User: The binder, an antibody Fv, covers two helices, nearby loops and the C-terminal tail of a bacterial inositol-phosphate phosphatase. Numbering is sequential along each chain.

Target: MDQALVAASLPAFLPRGSAEIARLIEVIHASQAMRRLGSAALNLCYLAQGRLDAYWATSVKIWDIAAGMLIVRESGGMMTSLSGEAVDFNHPRFAAAATPELHRELLEVLLRIPE

Starting Fv: VH: QVQLPESGPRLVKPSETLSLTCSVSGESVSSRSSFWTWIRQHPGKGLEWIGNIFSSGITYYSPSLKTRLTISIDTSKNQFYLRLNSATAADTAVYYCARVLIRFSDDPYKLIYEIVWGQGTTVTVSS VL: DIVMTQSPLSLPVTPGEPASISCRSSQSLLRNEGLNWLDWYLQKPGQSPQLLIYLASNRASGVPDRFSGSGSGTYFTLKISRVEAEDVGVYYCMQSLKMPLTFGQGTKVEIK

Here is the predicted structure of the unmutated complex.
């Protein structure tokens, strides 16, 4: 995690003191760098290509993630809901990483912050 | 094994500052997977959460205590602290520090939630 | 704040018999990821609290299998299938979904 390049897709408005801001700060503290990249589909492609190490999203469109899930899996990565279970297309909030180990580390950082 | 003995004065005068130390062994207070918390228990009553501090320095405080409360970490001593200004008799309690760990196991891939409590220290605020 | 309400507040038990404690929250504890952020603690006389159940239904390490948790959303239950003398103490539910973290009032379990 400390050598990871991480991206996030979060809501456009994030109040100071929100849980989403706190999670962002925890990931900045735990990672090498954060990147702002385009759509969820693009971020998942970069993950599969090894240009991004980890990515989480709480504000994305359901159509952005279906192809990305397959691509990440085919590249040896892992993608789950934010609880580590299957992604729920009715509530498309997820974490993805280039390896299962990095995926676990990302989720551990995200889940310690309550709502 | 993680251990968290609490220490500090057992008697505090009203209007003075209540200051406690939690000394952590078995893990670094800068651990990215853990966060550090203070909880208290009033005589003959239930548990009350005081606040959390994360390795990043982010703090969350109970709204009822927020204006008087400071929680801090010292990574060089591997300790975290509770400071509660303007103490009153209502602050008389047993004070616990605790470590909360959220992690995943490898097989099965499963969320694990762990907490370790200190033994508690009684603080009396004499009116 | 999320209010946690336990029932009963006092529970006299006979060793070998089942026991049940309920916990109700003023808001759903089901986070969007499908996890219920509800924990159960036991505080034995003169001891620090110890975790029994986390995330509604998972036994903490070293907790006997006679303890089980169930429920979702706003209503949760802790069950002891066969009470033993060492199970006396005060049981608390706690929500860890939202700040401020809040506890139920406690249920005092004693041998009658």
């Amino acid at each position: 995690m400390d050598q990871a390049l991480v991206a996030a897709s979060l809501p456009a408005f994030l109040p100071r003191g929100s849980a989403e801001i706190a999670r962002l700060i925890e990931v900045i503290h735990a990672s090498q760098a954060m990147r702002r990249l385009g759509s969820a589909a693009l971020n998942l492609c970069y993950l599969a290509q090894g240009r991004l190490d980890a990515y989480w999203a709480t504000s994305v469109k359901i159509w952005d993630i279906a192809a990305g899930m397959l691509i990440v899996r085919e590249s040896g990565g892992m993608m789950t809901s934010l609880s580590g279970e299957a992604v729920d297309f009715n509530h498309p909030r997820f974490a993805a990483a280039a390896t299962p180990e990095l995926h676990r580390e990302l989720l551990e950082v995200l889940l310690r912050i309550p709502e | 094994q993680v251990q968290l003995p609490e220490s500090g004065p057992r008697l505090v005068k009203p209007s003075e500052t209540l200051s406690l130390t939690c000394s952590v062994s078995g893990e670094s207070v800068s651990s990215r997977s853990s966060f550090w918390t203070w909880i208290r228990q009033h005589p003959g009553k239930g548990l009350e959460w005081i606040g959390n501090i994360f390795s990043s320095g982010i703090t969350y405080y109970s709204p009822s205590l927020k204006t008087r409360l400071t929680i801090s970490i010292d990574t060089s001593k591997n300790q975290f602290y509770l400071r509660l200004n303007s103490a009153t008799a209502a602050d008389t309690a047993v004070y616990y520090c605790a470590r909360v760990l959220i992690r995943f196991s490898d097989d099965p891939y499963k969320l694990i939630y762990e907490i370790v409590w200190g033994q508690g220290t009684t603080v009396t605020v004499s009116s | 704040d999320i209010v946690m309400t336990q029932s009963p507040l006092s529970l006299p038990v006979t060793p070998g018999e089942p026991a049940s404690i309920s916990c109700r929250s003023s808001q759903s504890l089901l986070r969007n990821e499908g996890l219920n952020w509800l924990d159960w603690y036991l505080q034995k006389p003169g001891q620090s609290p110890q975790l029994l159940i986390y995330l509604a239904s998972n036994r903490a390490s070293g907790v006997p299998d006679r303890f089980s948790g169930s429920g979702s959303g706003t209503y949760f239950t802790l069950k002891i299938s066969r009470v033993e003398a060492e199970d006396v103490g005060v049981y608390y539910c706690m929500q860890s979904l939202k700040m401020p973290l809040t506890f139920g009032q406690g249920t005092k379990v004693e041998i009658k």

How should I read the results?

Advisor: Every structure and binding effect here is computed, not measured. Each candidate is compared with the baseline, the best design so far. Binder residues are labelled heavy or light; the others are the target's.

User: What does light E33Y do?

Advisor: It is predicted to bind more weakly. In CDR-L1, the glutamate lies against L82 and S83, with a backbone hydrogen bond to S83. The tyrosine candidate cannot be placed reliably, so the cause is unclear.

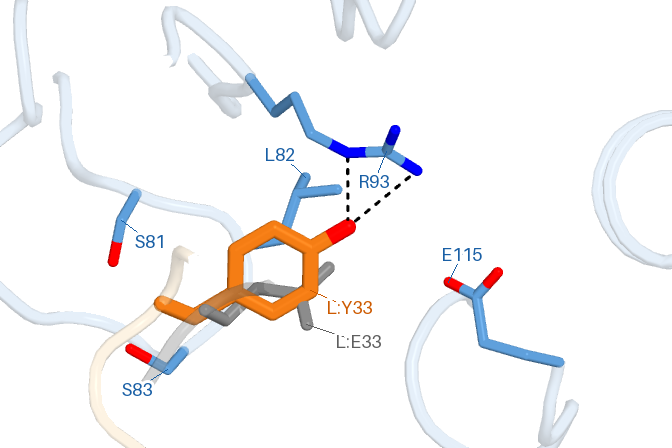
Light E33Y near L82 and S83, with the old side chain gray, the new one orange and target residues blue. Dashes in these pictures mark polar contacts in a single prediction; the text goes by what most predictions agree on, which may be fewer bonds.

User: And heavy Y109V + light N32D?

Advisor: The pair is expected to hurt. Heavy Y109 in CDR-H3 hydrogen-bonds to H103 and the R104 backbone, while light N32 touches R93. Valine lacks tyrosine's reach and hydroxyl, but the new pose is uncertain and neither substitution is isolated.

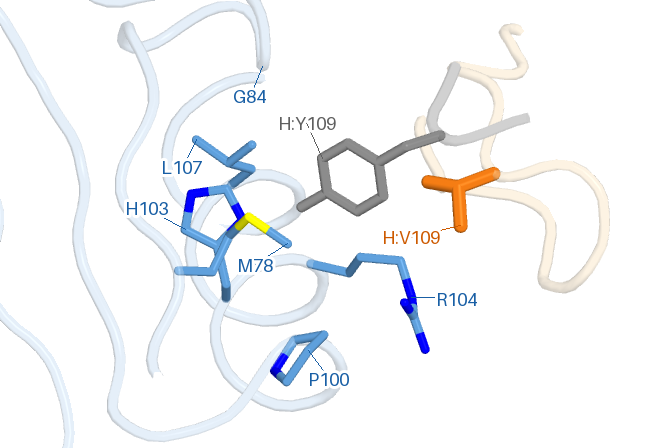
Heavy Y109V near M78, H103 and R104.

User: What about heavy F54Y + heavy Y60F?

Advisor: This is a better predicted binder and becomes the baseline. In CDR-H2, heavy Y54 still rests against R112 and I113 and adds a hydrogen bond to the R112 backbone. Heavy F60 settles against A22 and I113, which the tyrosine only grazed. Either the new bond or the closer nonpolar fit could be responsible.

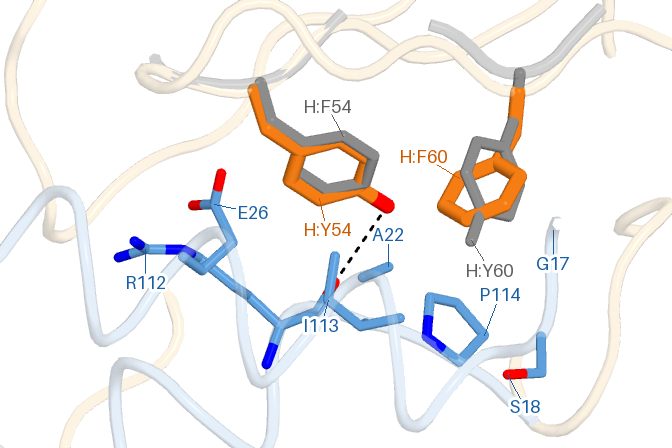
Heavy F54Y + heavy Y60F near A22, R112 and I113.

User: How does heavy P108T + light N32D fare?

Advisor: The predicted effect is positive, and both carry forward. Light N32, by now touching H91, becomes an aspartate with a salt bridge to R93 and a backbone hydrogen bond to S83. That pairing may outweigh repulsion from nearby E115. Heavy 108 has no lasting contact either way, but replacing proline could reshape CDR-H3.

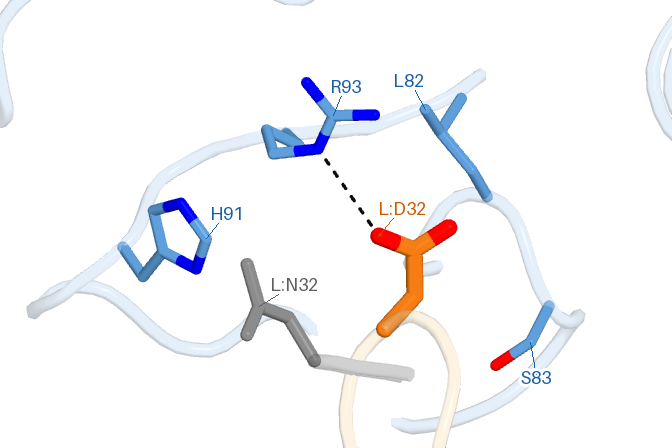
Light N32D near S83, H91 and R93.

User: Heavy I58T + light L101F?

Advisor: Predicted binding is essentially unchanged, so the baseline stays. Heavy 58 trades nonpolar contact with I25 for a hydrogen bond to E26, and light 101 meets P114 with either side chain. Gains and losses may cancel.

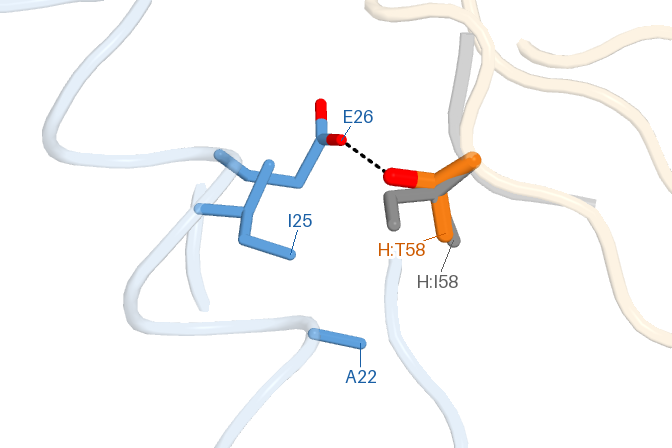
Heavy I58T near I25 and E26.

User: What happens with heavy F35Y + light M99V?

Advisor: It is predicted to bind more tightly and becomes the baseline. Heavy 35 in CDR-H1 still touches R112, and light 99 in CDR-L3 keeps its P114 contact and backbone bond to E115. Any benefit may be indirect, as heavy F60 gains P114 and heavy I102 engages R112.

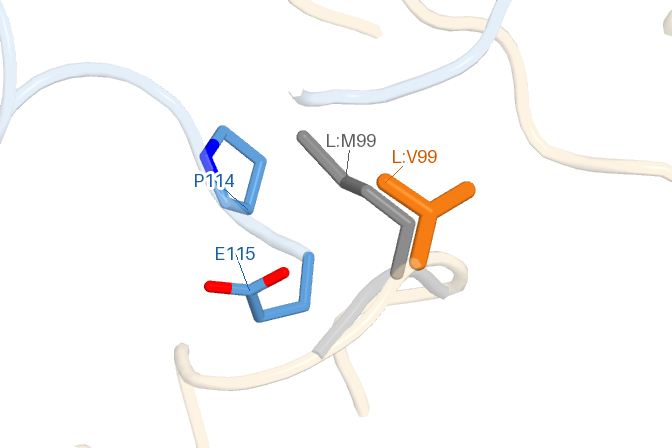
Light M99V near P114 and E115.

User: And heavy S33Y + light R31T?

Advisor: That is a far poorer predicted binder. In the baseline, the heavy S33 backbone bonds to R112, while light R31 forms a salt bridge with E115 and bonds to the I113 backbone. Threonine lacks that charge and length, and tyrosine adds bulk, but without a dependable pose both explanations are tentative.

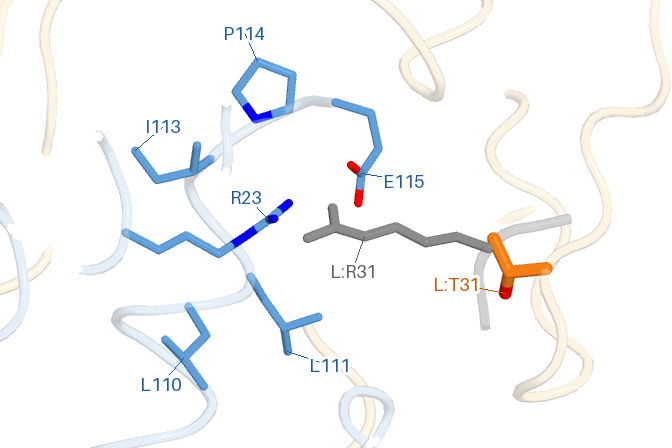
Light R31T, laid onto the earlier design's pose, near I113 and E115.

User: What of light D32W + light V99N?

Advisor: The predicted effect is negative. Tryptophan spreads across R23, L82 and R93 and hydrogen-bonds to E115, while asparagine preserves the valine's contacts. However, the salt bridges from light D32 to R93 and light R31 to E115 disappear, suggesting that charge pairing matters more here than coverage.

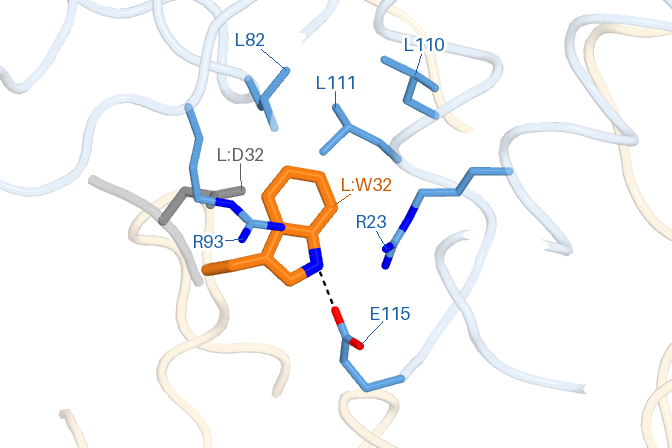
Light D32W near R23, L82, R93 and E115.

User: How about heavy Y113R?

Advisor: It is expected to help and joins the baseline. Neither side chain at this CDR-H3 position stays in contact with the target. Light R31 gains a hydrogen bond to the L111 backbone, hinting at an indirect adjustment, but the contacts offer no firm explanation.

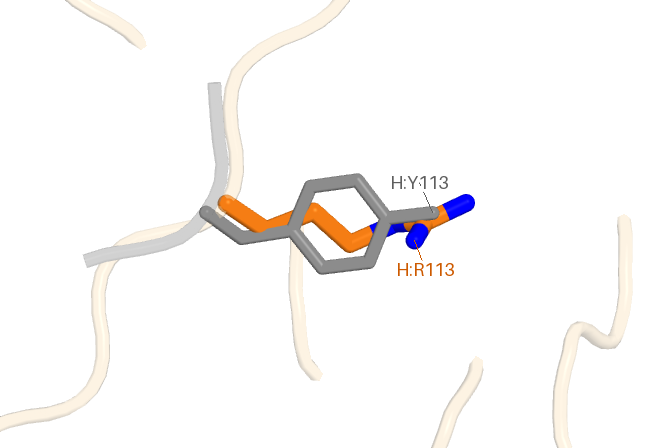
Heavy Y113R, with no target residue close enough to draw.

User: Heavy Y109S + light L97V?

Advisor: This candidate is predicted to bind more weakly. Serine gives up the tyrosine's hydrogen bond to H103 and its fit against H103, R104 and L107. Light V97 keeps the backbone bond to E115 but loses the leucine's packing there. Either shorter side chain could contribute.

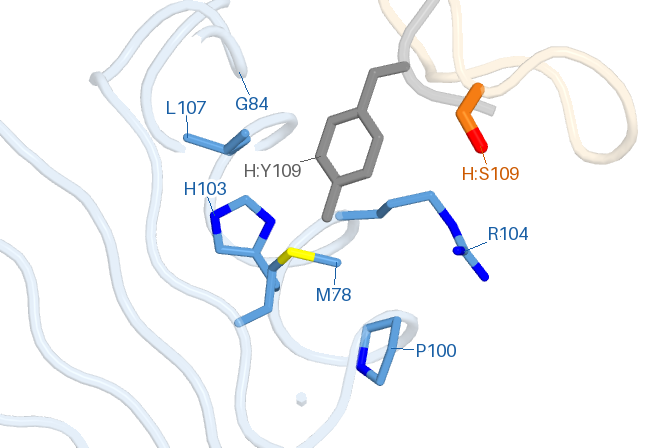
Heavy Y109S near H103, R104 and L107.

User: What does heavy I102L change?

Advisor: The predicted effect is neutral, and isoleucine stays. Leucine retains the R112 contact and backbone hydrogen bond and also touches L111, so this CDR-H3 site seems to accept either hydrophobic shape.

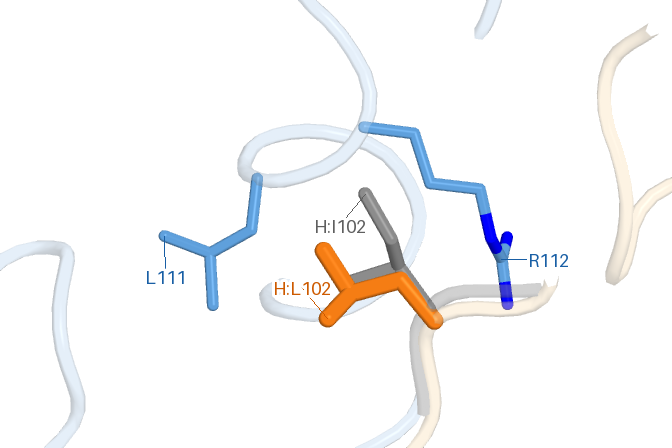
Heavy I102L near L111 and R112.

User: And heavy R32E + heavy I58V?

Advisor: No real change is predicted, so neither is kept. Despite its reversed charge, heavy 32 still lies against H29 and A30 and bonds to R112 through its backbone, suggesting that charge matters little there. Valine keeps I25 and adds A22.

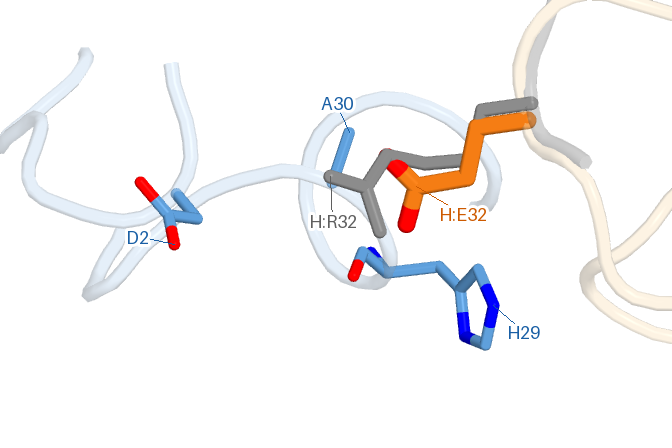
Heavy R32E near H29 and A30.

User: What about heavy I102E?

Advisor: It is expected to hurt. Glutamate keeps the isoleucine's contact and backbone bond with R112, yet forms no salt bridge, and the heavy S33 bond to R112 is lost. An unpaired charge is probably costly where isoleucine and leucine both fit.

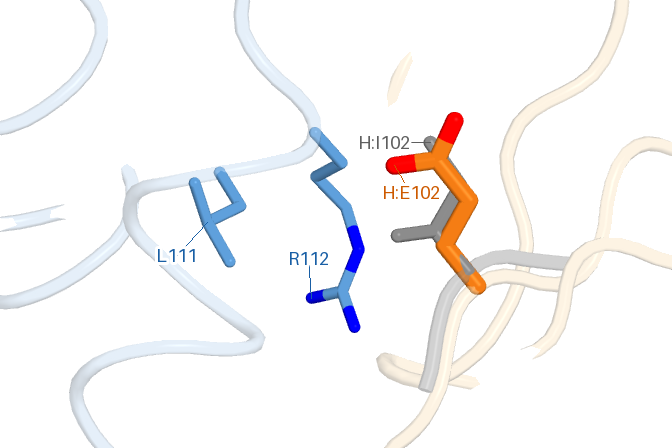
Heavy I102E near L111 and R112.

User: How does heavy Y54K compare?

Advisor: It is predicted to bind much more weakly. Lysine makes a salt bridge with E26 but abandons the tyrosine's packing against R112 and I113 and its bond to the R112 backbone. The ring's hold on the tail appears worth far more than the charge pair.

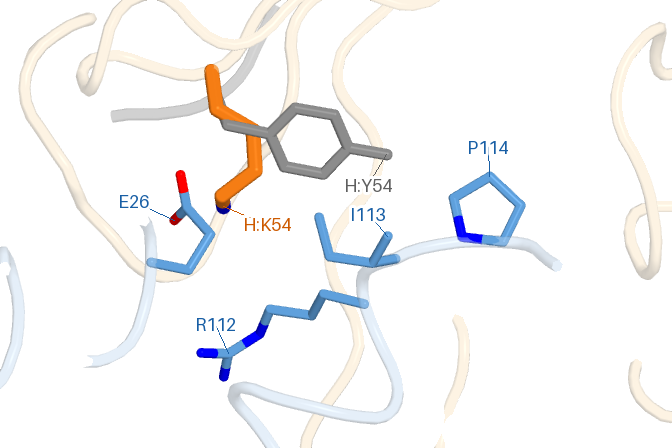
Heavy Y54K near E26, R112 and I113.

User: And heavy Y109V alone?

Advisor: The predicted effect is strongly negative. Valine makes no sustained contact where tyrosine engaged H103, R104 and L107, and the heavy D107 backbone bond to R104 goes too. Together with the serine candidate, this suggests that small side chains cannot reach this helix.

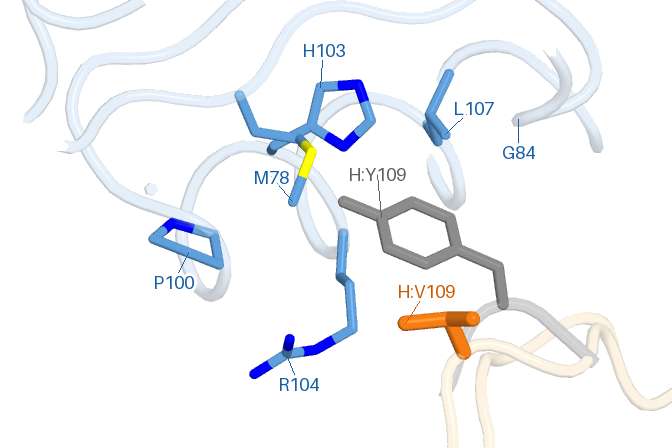
Heavy Y109V near H103, R104 and L107.

User: What about heavy S56D + light W37R?

Advisor: This is a much poorer predicted binder. Serine hydrogen-bonds to E26, whereas aspartate bonds to H29 and brings a negative charge beside E26. Tryptophan covers hydrophobic L111, which arginine only brushes. Repulsion and lost packing are both plausible causes.

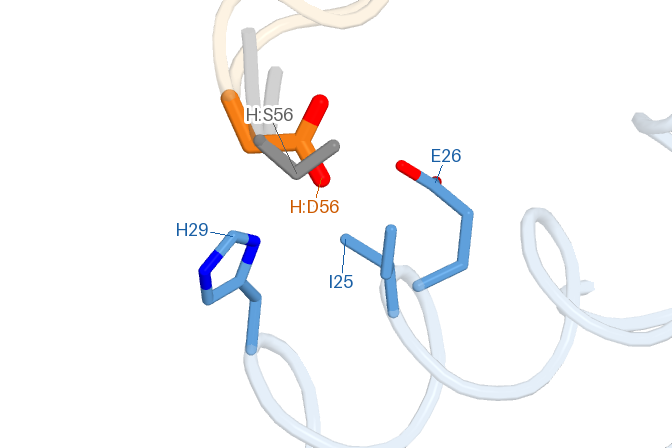
Heavy S56D near E26 and H29.

User: Which design comes out best?

Advisor: The baseline carrying heavy F35Y + F54Y + Y60F + P108T + Y113R and light N32D + M99V. It is predicted to bind far more tightly than the start, with moderate confidence in its interface.

Final Fv: VH: QVQLPESGPRLVKPSETLSLTCSVSGESVSSRSSYWTWIRQHPGKGLEWIGNIYSSGITFYSPSLKTRLTISIDTSKNQFYLRLNSATAADTAVYYCARVLIRFSDDTYKLIREIVWGQGTTVTVSS VL: DIVMTQSPLSLPVTPGEPASISCRSSQSLLRDEGLNWLDWYLQKPGQSPQLLIYLASNRASGVPDRFSGSGSGTYFTLKISRVEAEDVGVYYCMQSLKVPLTFGQGTKVEIK

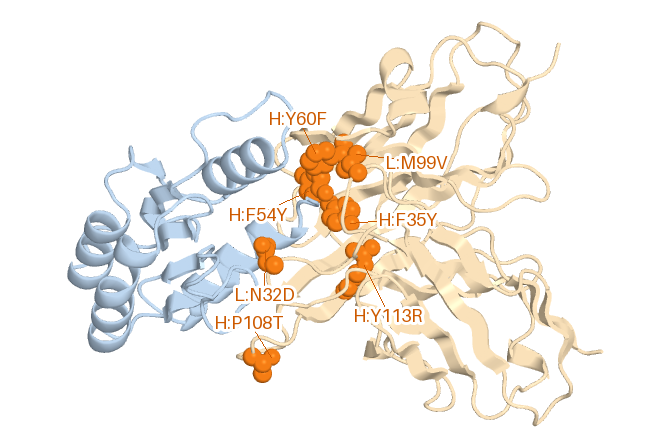
The final complex, with the target pale blue, the binder pale orange and side chains that differ from the start as orange spheres.

User: So what does this target want?

Advisor: The predictions most clearly favor two tyrosines: heavy Y54 against R112 and I113, and heavy Y109 against H103, R104 and L107. Each offers a broad ring and a hydrogen bond. Heavy 102 suits isoleucine or leucine, and heavy F104 lies along the same helix as heavy Y109, though no candidate varies it.

Paired substitutions suggest, less firmly, keeping light R31 for E115, light D32 for R93, light W37 over L111, heavy F60 against A22 and I113, and a small neutral hydrogen-bond donor at heavy 56 for E26. Heavy 32 and 58 look tolerant.

The predictions argue against shrinking heavy 109, putting lysine at heavy 54, glutamate at heavy 102 or tyrosine at light 33, and probably against placing an acid beside E26.